# Reading a nanobody's interface with ribosomal protein uL29

A valine, the second residue of the target chain, sits in a loop where two of a nanobody's binding loops converge on it. The target is large ribosomal subunit protein uL29 from Candidatus Thorarchaeota. Every structure and outcome here comes from computer modelling, with nothing measured.

Target sequence: MVRLTSKDIRKLTPAERQKNLDDLYDEMSRIRIESATGGGTQNPYRIRNVRRAIARILTIQHQEEPEASE

Starting nanobody: QVQLVESGGGLVQAGGSLRLSCAASESIFSLYNMGWFRQAPGPEREFVATIHLLVVLTYYRNSVKGRFTISRDNAKNTVYLQMNNMKPEDTAVYYCAAAENFDDEDPGKYIYWGQGTQVTVSS

Predicted starting complex, target first:
Amino acid sequence: MVRLTSKDIRKLTPAERQKNLDDLYDEMSRIRIESATGGGTQNPYRIRNVRRAIARILTIQHQEEPEASE
Amino acid sequence: QVQLVESGGGLVQAGGSLRLSCAASESIFSLYNMGWFRQAPGPEREFVATIHLLVVLTYYRNSVKGRFTISRDNAKNTVYLQMNNMKPEDTAVYYCAAAENFDDEDPGKYIYWGQGTQVTVSS
């Protein structure tokens, strides 16, 4: 099972991280709509991977935010 | 029967272009990073490129950077290798492969392999 590692995320620029995060949020929204309508076939491994990737990107964004000035 | 199937190999003139395809079962395509290796006459498979499953992130062997482009089509469960400005040294059997980690150049870290497709570049 694929994991999105901190090393992988650090290869992306901050702008690229945000773009990928937006795309992952869009994917989760689509999955949620499909589940609510009962029409779509859901891949539970894909859902888990997307959720975990969002969490990991958010963590790295927080860790690597520019330090606030004193 | 989880399968990776390459296609698109053949004979091309130096300076030409060729696009390889790798069709994967949904279980591989949805769970693993995908890459390409090649084997010229000799003992070792040589890393060519990888593409990440979850984010837009690619990684290339230096000698192909700028000439080859790896991409994926999630609707077709397919990974592509677009090879431009090909050189005789690109001649090899090209293999599609799948791994858990991104950017592994070690073929021993790859779990699933296709059967290979021959690419021959004539001068």
């Amino acid at each position: 099972m694929v994991r999105l590692t901190s090393k992988d995320i650090r290869k992306l620029t901050p702008a690229e991280r945000q773009k990928n995060l937006d795309d992952l949020y869009d994917e989760m929204s689509r999955i949620r709509i499909e589940s609510a309508t009962g029409g779509g076939t859901q891949n539970p491994y894909r859902i888990r991977n997307v959720r975990r990737a969002i969490a990991r990107i958010l963590t790295i964004q927080h860790q690597e935010e520019p330090e606030a000035s004193e | 029967q989880v399968q990776l199937v390459e296609s698109g190999g053949g004979l091309v003139q130096a300076g030409g272009s060729l696009r390889l395809s790798c069709a994967a079962s949904e279980s591989i395509f949805s769970l693993y990073n995908m890459g390409w290796f090649r084997q010229a006459p000799g003992p070792e498979r040589e890393f060519v490129a990888t593409i990440h499953l979850l984010v837009v992130l690619t990684y290339y062997r230096n000698s192909v950077k700028g000439r080859f482009t790896i991409s994926r089509d999630n609707a077709k469960n397919t990974v592509y290798l677009q090879m431009n400005n090909m050189k005789p040294e690109d001649t090899a059997v090209y293999y599609c492969a799948a791994a858990e980690n991104f950017d592994d150049e070690d073929p021993g870290k790859y779990i699933y392999w296709g059967q290979g497709t021959q690419v021959t570049v004539s001068s």

Numbering runs sequentially along each chain, with no antibody scheme. The binder's CDR1 meets that valine, Val2, and the target's Asn43 and Tyr45. CDR2 reaches from Val2 and Leu4 to helical residues including Asp8, Asn20 and Asn49, while CDR3 touches Met1, Asp8 and Lys11. All edits are to the binder. Each mutant is compared with the reference, the best design so far, beginning with the starting nanobody.

## Leu54Gln

Would Leu54Gln make the nanobody better or worse at binding? Much worse, the prediction says. Leu54 in CDR2 rests against the target's Asn49, whereas the mutant has no reliable placement. Glutamine is similar in size but polar, which suggests this spot favors a hydrophobic side chain.

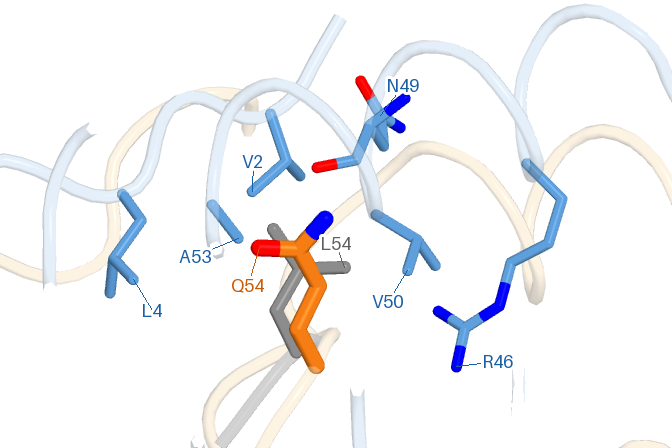
Leu54Gln overlaid on the reference pose near the target's Val2, Asn49 and Val50, with the old side chain gray, the new one orange and target residues blue. Throughout, dashed lines are the polar contacts of just the one model drawn; the text counts only contacts that most of the models share.

## Leu53Phe + Asp103Pro

Would you expect Leu53Phe + Asp103Pro to destabilise the complex? Yes, it is predicted to be less stable. In the reference, CDR2's Leu53 touches the target's Val2, and CDR3's Asp103 forms a salt bridge with Lys11 despite lying near the like-charged Asp8. The mutant's pose is uncertain, and either the added bulk or the lost charge could be responsible.

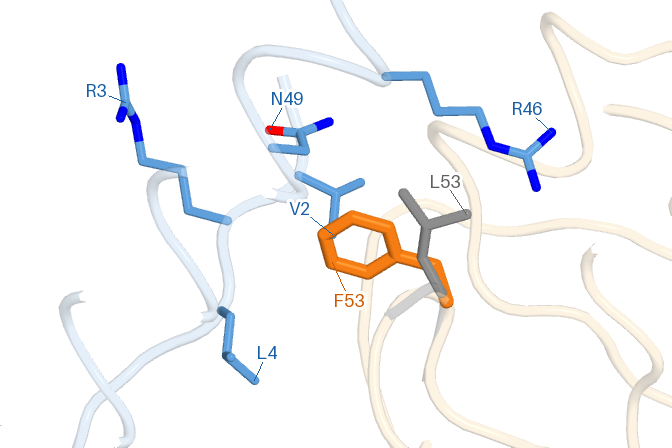
Leu53Phe beside the target's Val2, Arg46 and Asn49.

## Asn33Gly + Val56Asn

Is binding increased, decreased or unchanged by Asn33Gly + Val56Asn? Predicted binding is decreased. Asn33 in CDR1 leans on the target's Val2, and the backbone of Val56 in CDR2 hydrogen-bonds to Asn20. Glycine removes a side chain and may loosen its loop, but with no dependable pose we cannot separate the edits.

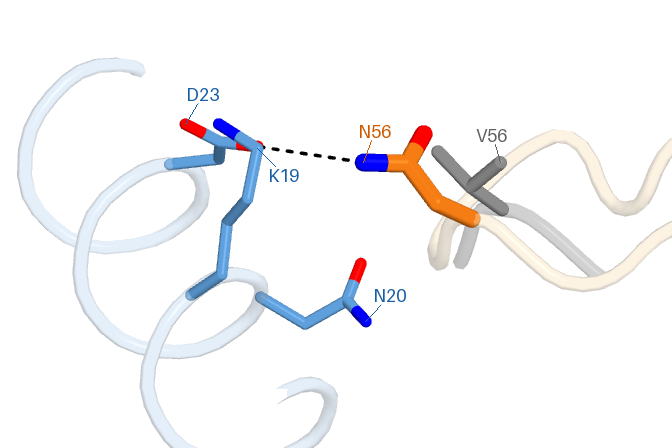
Val56Asn near the target's Lys19, Asn20 and Asp23.

## Leu54Tyr + Val55Ser

Is Leu54Tyr + Val55Ser a good idea or a bad one for binding? A bad one, as predicted affinity drops sharply. Next to Leu54, the binder's Val55 nestles against the target's Leu4, Leu12 and Asn20. The mutant docks unconvincingly, perhaps because tyrosine crowds one spot while serine leaves its neighbor underfilled.

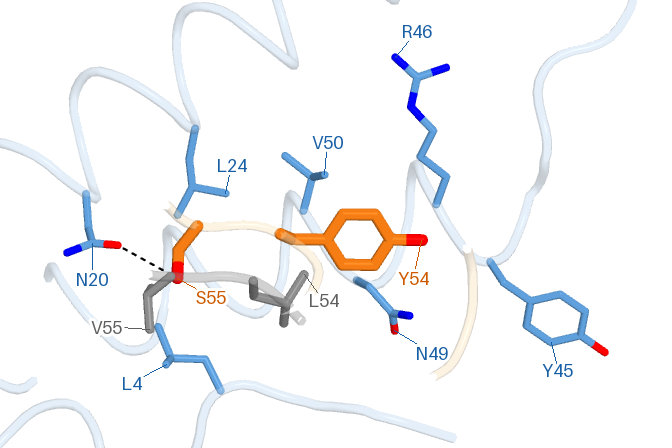
Leu54Tyr + Val55Ser among the target's Leu4, Asn20, Asn49 and Val50.

## Leu31Asn + Leu53Arg

What does Leu31Asn + Leu53Arg do to binding? Modelled binding becomes far weaker. Leu31 in CDR1 lies against the target's Tyr45 and shares a backbone hydrogen bond with Val2, which Leu53 also touches. No trustworthy pose emerges. Both edits give up hydrophobic surface, and arginine may also be repelled by the target's nearby Arg46.

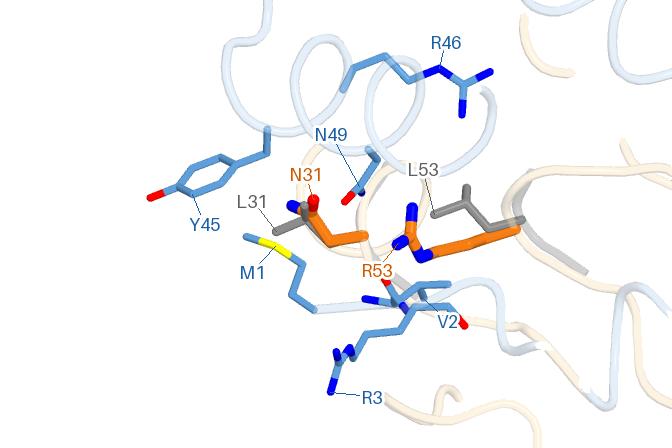
Leu31Asn + Leu53Arg overlaid on the reference pose, with the target's Val2, Tyr45 and Arg46.

## Val56Ala + Leu57Ser

True or false: Val56Ala + Leu57Ser weakens the binder? True, and by a wide predicted margin. Val56 hydrogen-bonds to the target's Asn20 through its backbone, while Leu57 in CDR2 covers Asp8 and Lys11. The mutant finds no settled position. Alanine could keep a backbone bond, so the loss of leucine's packing is a plausible, unproven cause.

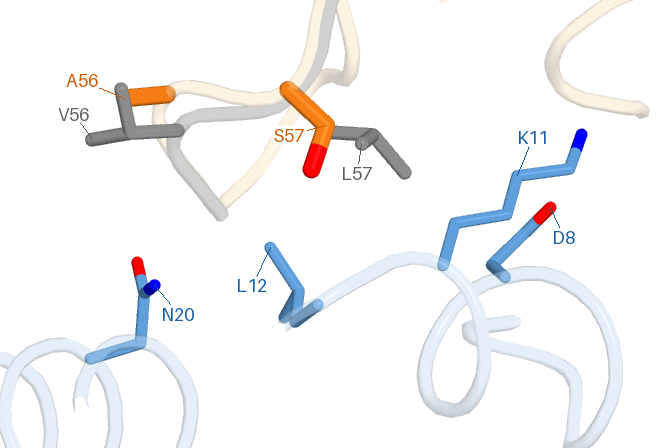
Val56Ala + Leu57Ser overlaid on the reference pose, by the target's Asp8, Lys11, Leu12 and Asn20.

## Leu31Asn + Leu53Ser

Would the nanobody hold its target less well or better with Leu31Asn + Leu53Ser? Better, by prediction. Asn31 keeps the backbone bond to the target's Val2 and trades contact with Tyr45 for a hydrogen bond to Asn49. Ser53 leaves Val2, and its backbone bonds to Arg46. The binder's Leu54 gains the target's Val50, while Asn33 slips away from Val2.

This mutant differs from Leu31Asn + Leu53Arg only at position 53, so serine suits that spot far better than arginine, perhaps by letting the loop sit closer. Both edits enter the reference.

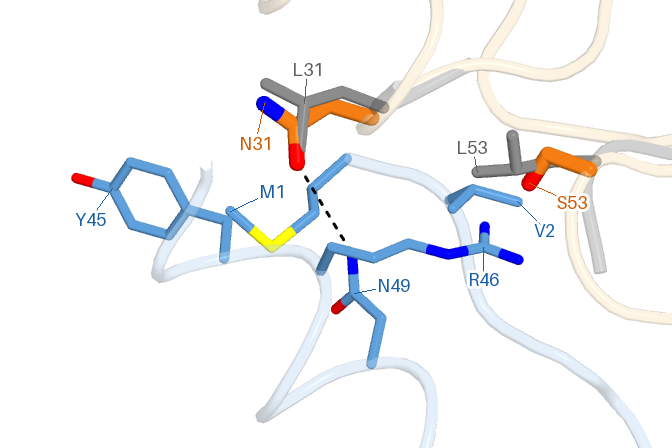
Leu31Asn + Leu53Ser with the target's Val2, Tyr45, Arg46 and Asn49.

## Ser30Asp + Leu54Asp

Should Ser30Asp + Leu54Asp destabilise the complex? Yes, severely, according to the model. Ser30 in CDR1 hydrogen-bonds to the target's Asn43, and Leu54 now sits among Val2, Asn49, Val50 and Ala53. The mutant cannot be placed with confidence. Burying a charge in that largely hydrophobic patch is probably costly, though Asp30 may contribute too.

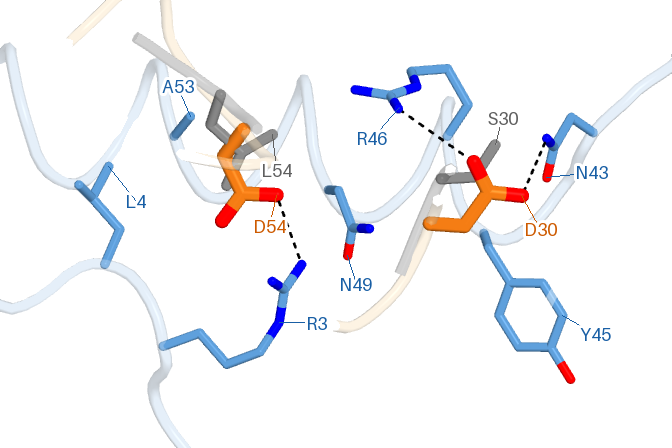
Ser30Asp + Leu54Asp near the target's Asn43, Arg46, Asn49 and Ala53.

## Ser30Gln + Asn33Tyr

Does Ser30Gln + Asn33Tyr increase binding, decrease it or leave it alone? It greatly decreases predicted binding. Gln30 keeps the bond to the target's Asn43 and reaches Arg46. Where Asn33 only grazed Val2, Tyr33 presses against it and bonds to the backbone of Arg3.

The binder's His52 and Ser53 gain hydrogen bonds too. However, Asn31 loses its backbone bond to Val2, His52 its packing against Asp8, and Leu54 its contact with Ala53. These losses may outweigh the gains, though the contacts alone do not explain so large a fall.

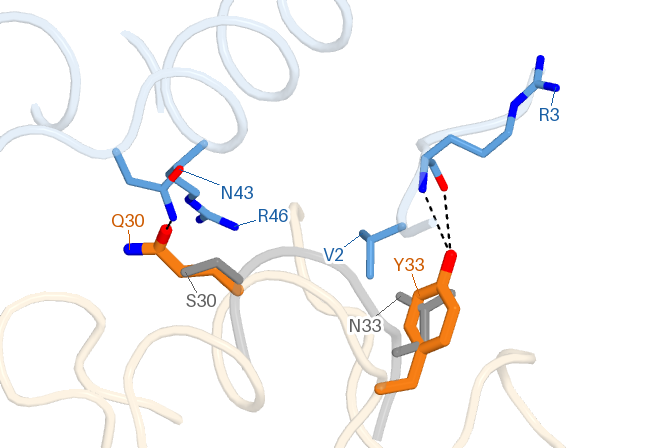
Ser30Gln + Asn33Tyr with the target's Val2, Arg3, Asn43 and Arg46.

## Ser53Val

Is Ser53Val a good move for binding? No, expected affinity drops. Valine touches the target's Val2 but gives up serine's backbone bond to Arg46, and the binder's Leu54 loses Val50 and Ala53. The branched side chain seems to shift the loop at its neighbor's expense.

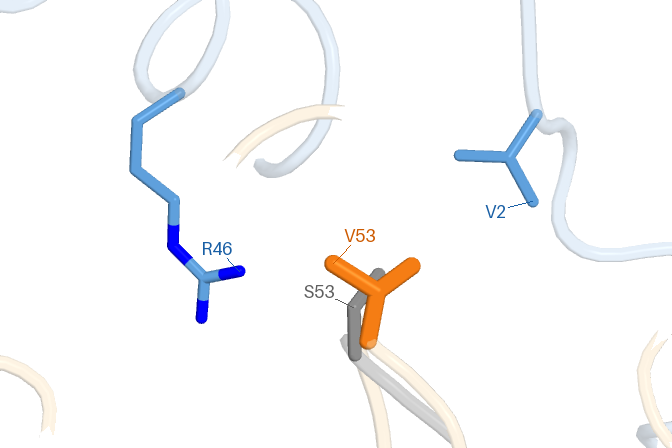
Ser53Val beside the target's Val2 and Arg46.

## Ser30Gln + Val56Arg

What consequence does Ser30Gln + Val56Arg have? Computed binding becomes stronger. Gln30 retains the hydrogen bond to the target's Asn43, packs against it, and adds a backbone bond to Arg46. Arg56 keeps the backbone bond to Asn20, lies along that residue and forms a salt bridge with Asp23, despite the positive Lys19 nearby.

Elsewhere, the binder's Tyr32 gains Met1, Ser53 gains Val2 and another bond to Arg46, and Leu54 loses Ala53. The longer side chains plausibly help by reaching new partners, but neither edit can claim the credit alone. Both join the reference.

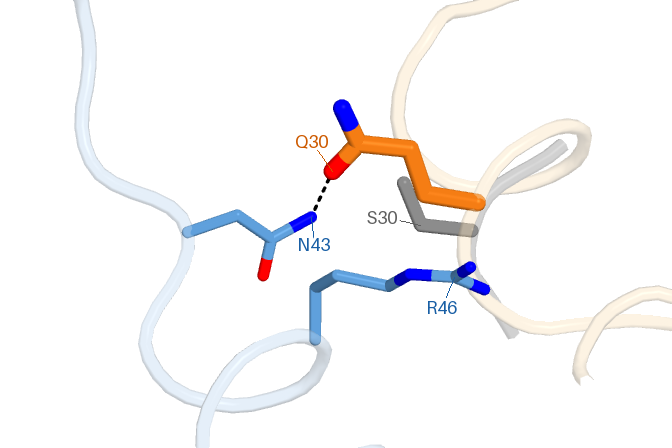
Ser30Gln with the target's Asn43 and Arg46.

## Leu57His + Glu100Met

True or false: Leu57His + Glu100Met makes a weaker binder? True, it is predicted to be much weaker. Leu57 spans the target's Asp8, Lys11 and Leu12, while Glu100 in CDR3 touches Met1 and hydrogen-bonds to its backbone. The mutant's binding mode is unresolved. Histidine is more polar than leucine and methionine lacks glutamate's carboxylate, so either edit could hurt.

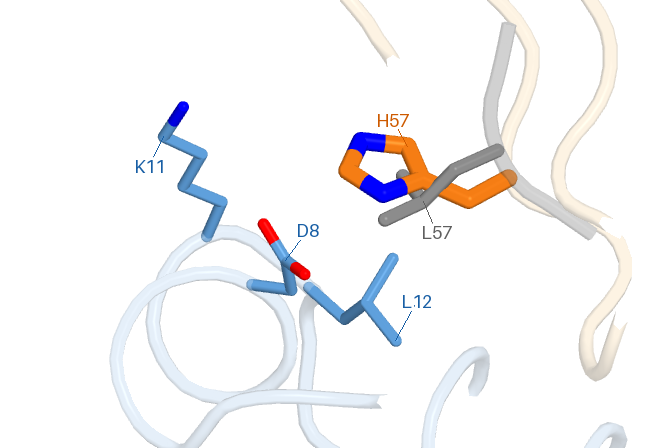
Leu57His against the target's Asp8, Lys11 and Leu12.

## Ser53Val

With Gln30 and Arg56 present, would Ser53Val help or hinder the nanobody's hold on its target? It hinders it, the model predicts. Valine keeps the contact with the target's Val2 and the backbone bond to Arg46, but has no hydroxyl for serine's additional bond. The binder's Leu54 loses Val2 and Val50, Tyr32 loses Met1, and Arg72 comes near the target's like-charged Arg46. In both backgrounds, valine appears to unseat Leu54.

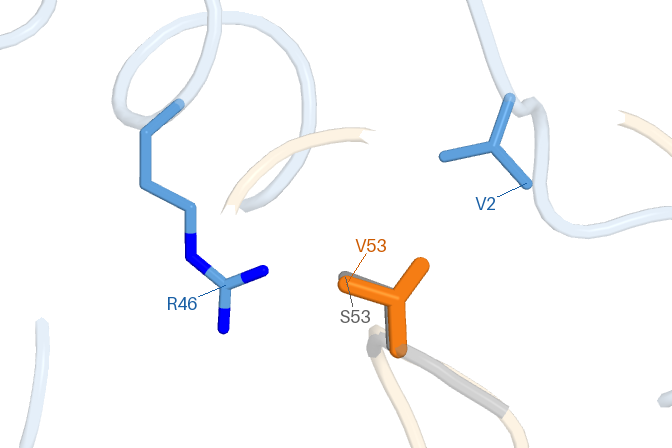
Ser53Val near the target's Val2 and Arg46.

## Leu54Phe

Would you expect Leu54Phe to destabilise the complex? Yes, the modelled complex is much less stable. Leucine fits among the target's Val2, Asn49 and Val50, whereas phenylalanine yields no convincing pose. Taken with the glutamine result, this suggests that the patch selects for shape as well as hydrophobicity.

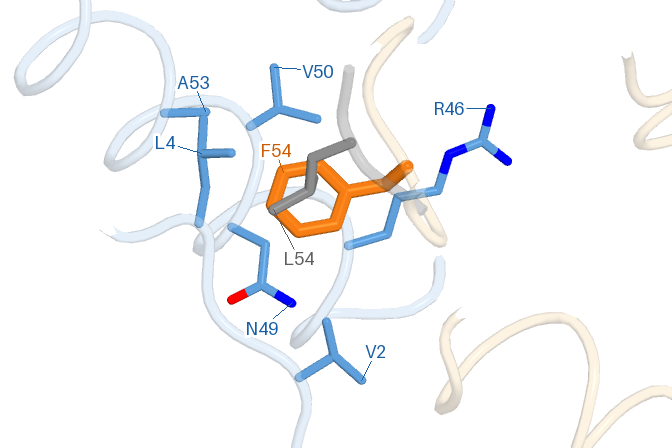
Leu54Phe among the target's Val2, Asn49, Val50 and Ala53.

## Gln30Leu + His52Val

Is binding increased, decreased or unchanged by Gln30Leu + His52Val? It is strongly decreased in the prediction. Gln30 hydrogen-bonds to the target's Asn43, and His52 in CDR2 touches Leu4 and bonds to Asp8. Neither replacement side chain can hydrogen-bond, which may be why the mutant's placement is doubtful.

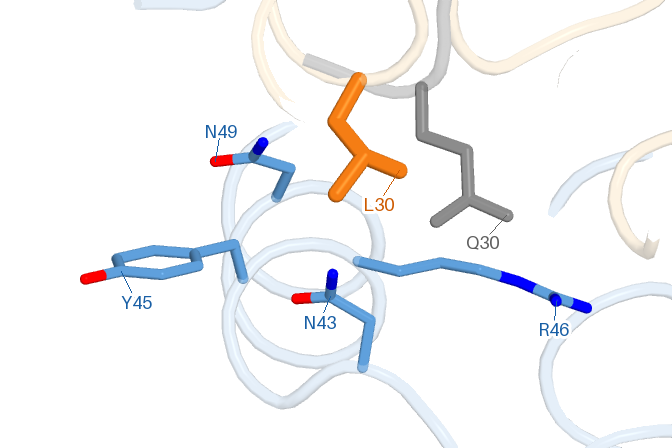
Gln30Leu near the target's Asn43, Tyr45 and Arg46.

## Asn31Leu

Is Asn31Leu a good idea or a bad one? A good one, as predicted affinity rises. Both residues touch the target's Met1 and keep the backbone bond to Val2, but leucine also packs against Tyr45 and Arg46. The aromatic ring and arginine's carbon chain probably suit a hydrophobic partner.

Leu31 returns to the reference. This hints that serine drove the gain from Leu31Asn + Leu53Ser, although the background has since changed.

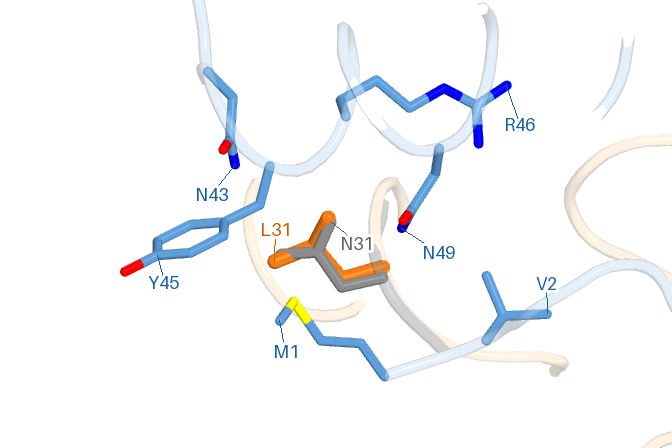
Asn31Leu with the target's Met1, Val2, Tyr45 and Arg46.

## Ser53Lys + Arg56Val

What does Ser53Lys + Arg56Val do to binding? Predicted binding becomes far weaker. Ser53's backbone bonds to the target's Arg46, and Arg56 engages Asn20 and Asp23. No reliable pose is found. Valine cannot make the salt bridge, and lysine, like arginine earlier, may be too long and positive to sit beside Arg46.

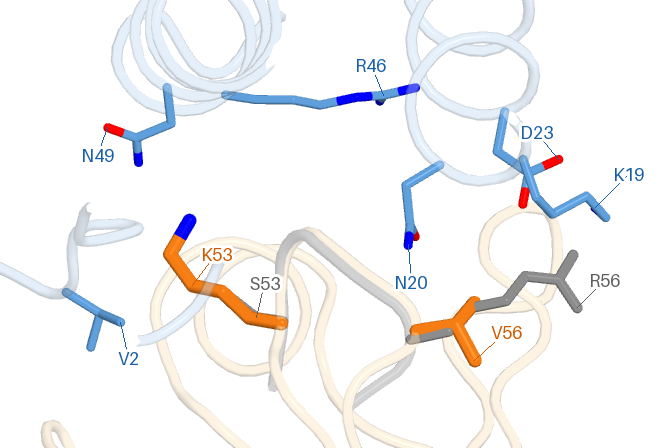
Ser53Lys + Arg56Val with the target's Asn20, Asp23 and Arg46.

## Tyr32Asp + Asn33Leu

True or false: Tyr32Asp + Asn33Leu weakens the binder? True, expected binding falls steeply. These CDR1 residues rest on the target's Met1 and Val2, respectively, and the mutant leaves the pose undetermined. Aspartate seems a poor partner for methionine's side chain, but leucine's share is unknown.

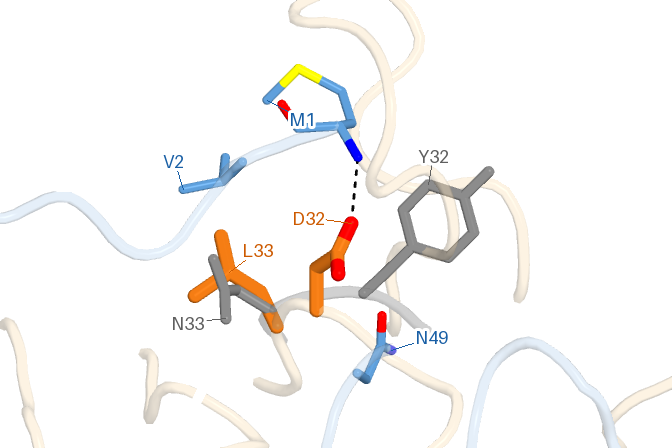
Tyr32Asp + Asn33Leu near the target's Met1, Val2 and Asn49.

## The resulting design and the target's preferences

The best design overall carries Ser30Gln + Leu53Ser + Val56Arg, with position 31 back to leucine. It is predicted to bind far better than the starting nanobody, and its interface is modelled with confidence.

Final nanobody: QVQLVESGGGLVQAGGSLRLSCAASESIFQLYNMGWFRQAPGPEREFVATIHSLVRLTYYRNSVKGRFTISRDNAKNTVYLQMNNMKPEDTAVYYCAAAENFDDEDPGKYIYWGQGTQVTVSS

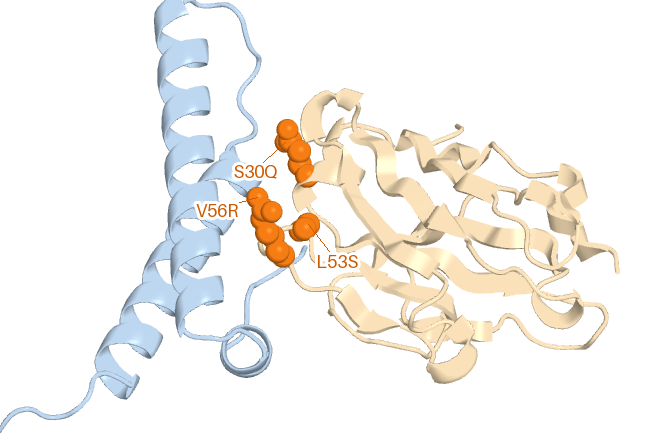
The whole final complex, with the target pale blue, the binder pale orange and the side chains that differ from the start as orange spheres.

What does this target want from a binder? The predictions most clearly favor leucine at binder position 54, among the target's Val2, Asn49, Val50 and Ala53. Beside it they favor a small, polar serine at 53, bonded to Arg46. At 31 they prefer leucine to asparagine, packed against Met1, Tyr45 and Arg46, with its backbone bonded to Val2.

Evidence from paired edits is less certain. It favors hydrophobic Val55 and Leu57 over the target's Leu4 and Leu12, and Tyr32 and Asn33 against Met1 and Val2. It also supports polar or charged partners: Gln30 for the target's Asn43, His52 for Asp8, Arg56 for Asp23, Glu100 for the backbone of Met1, and Asp103 for Lys7 and Lys11.

The predictions argue against polar, charged or aromatic residues at 54, branched, bulky or positive ones at 53, and new contacts that come at the cost of Leu54's packing or the backbone bond to the target's Val2.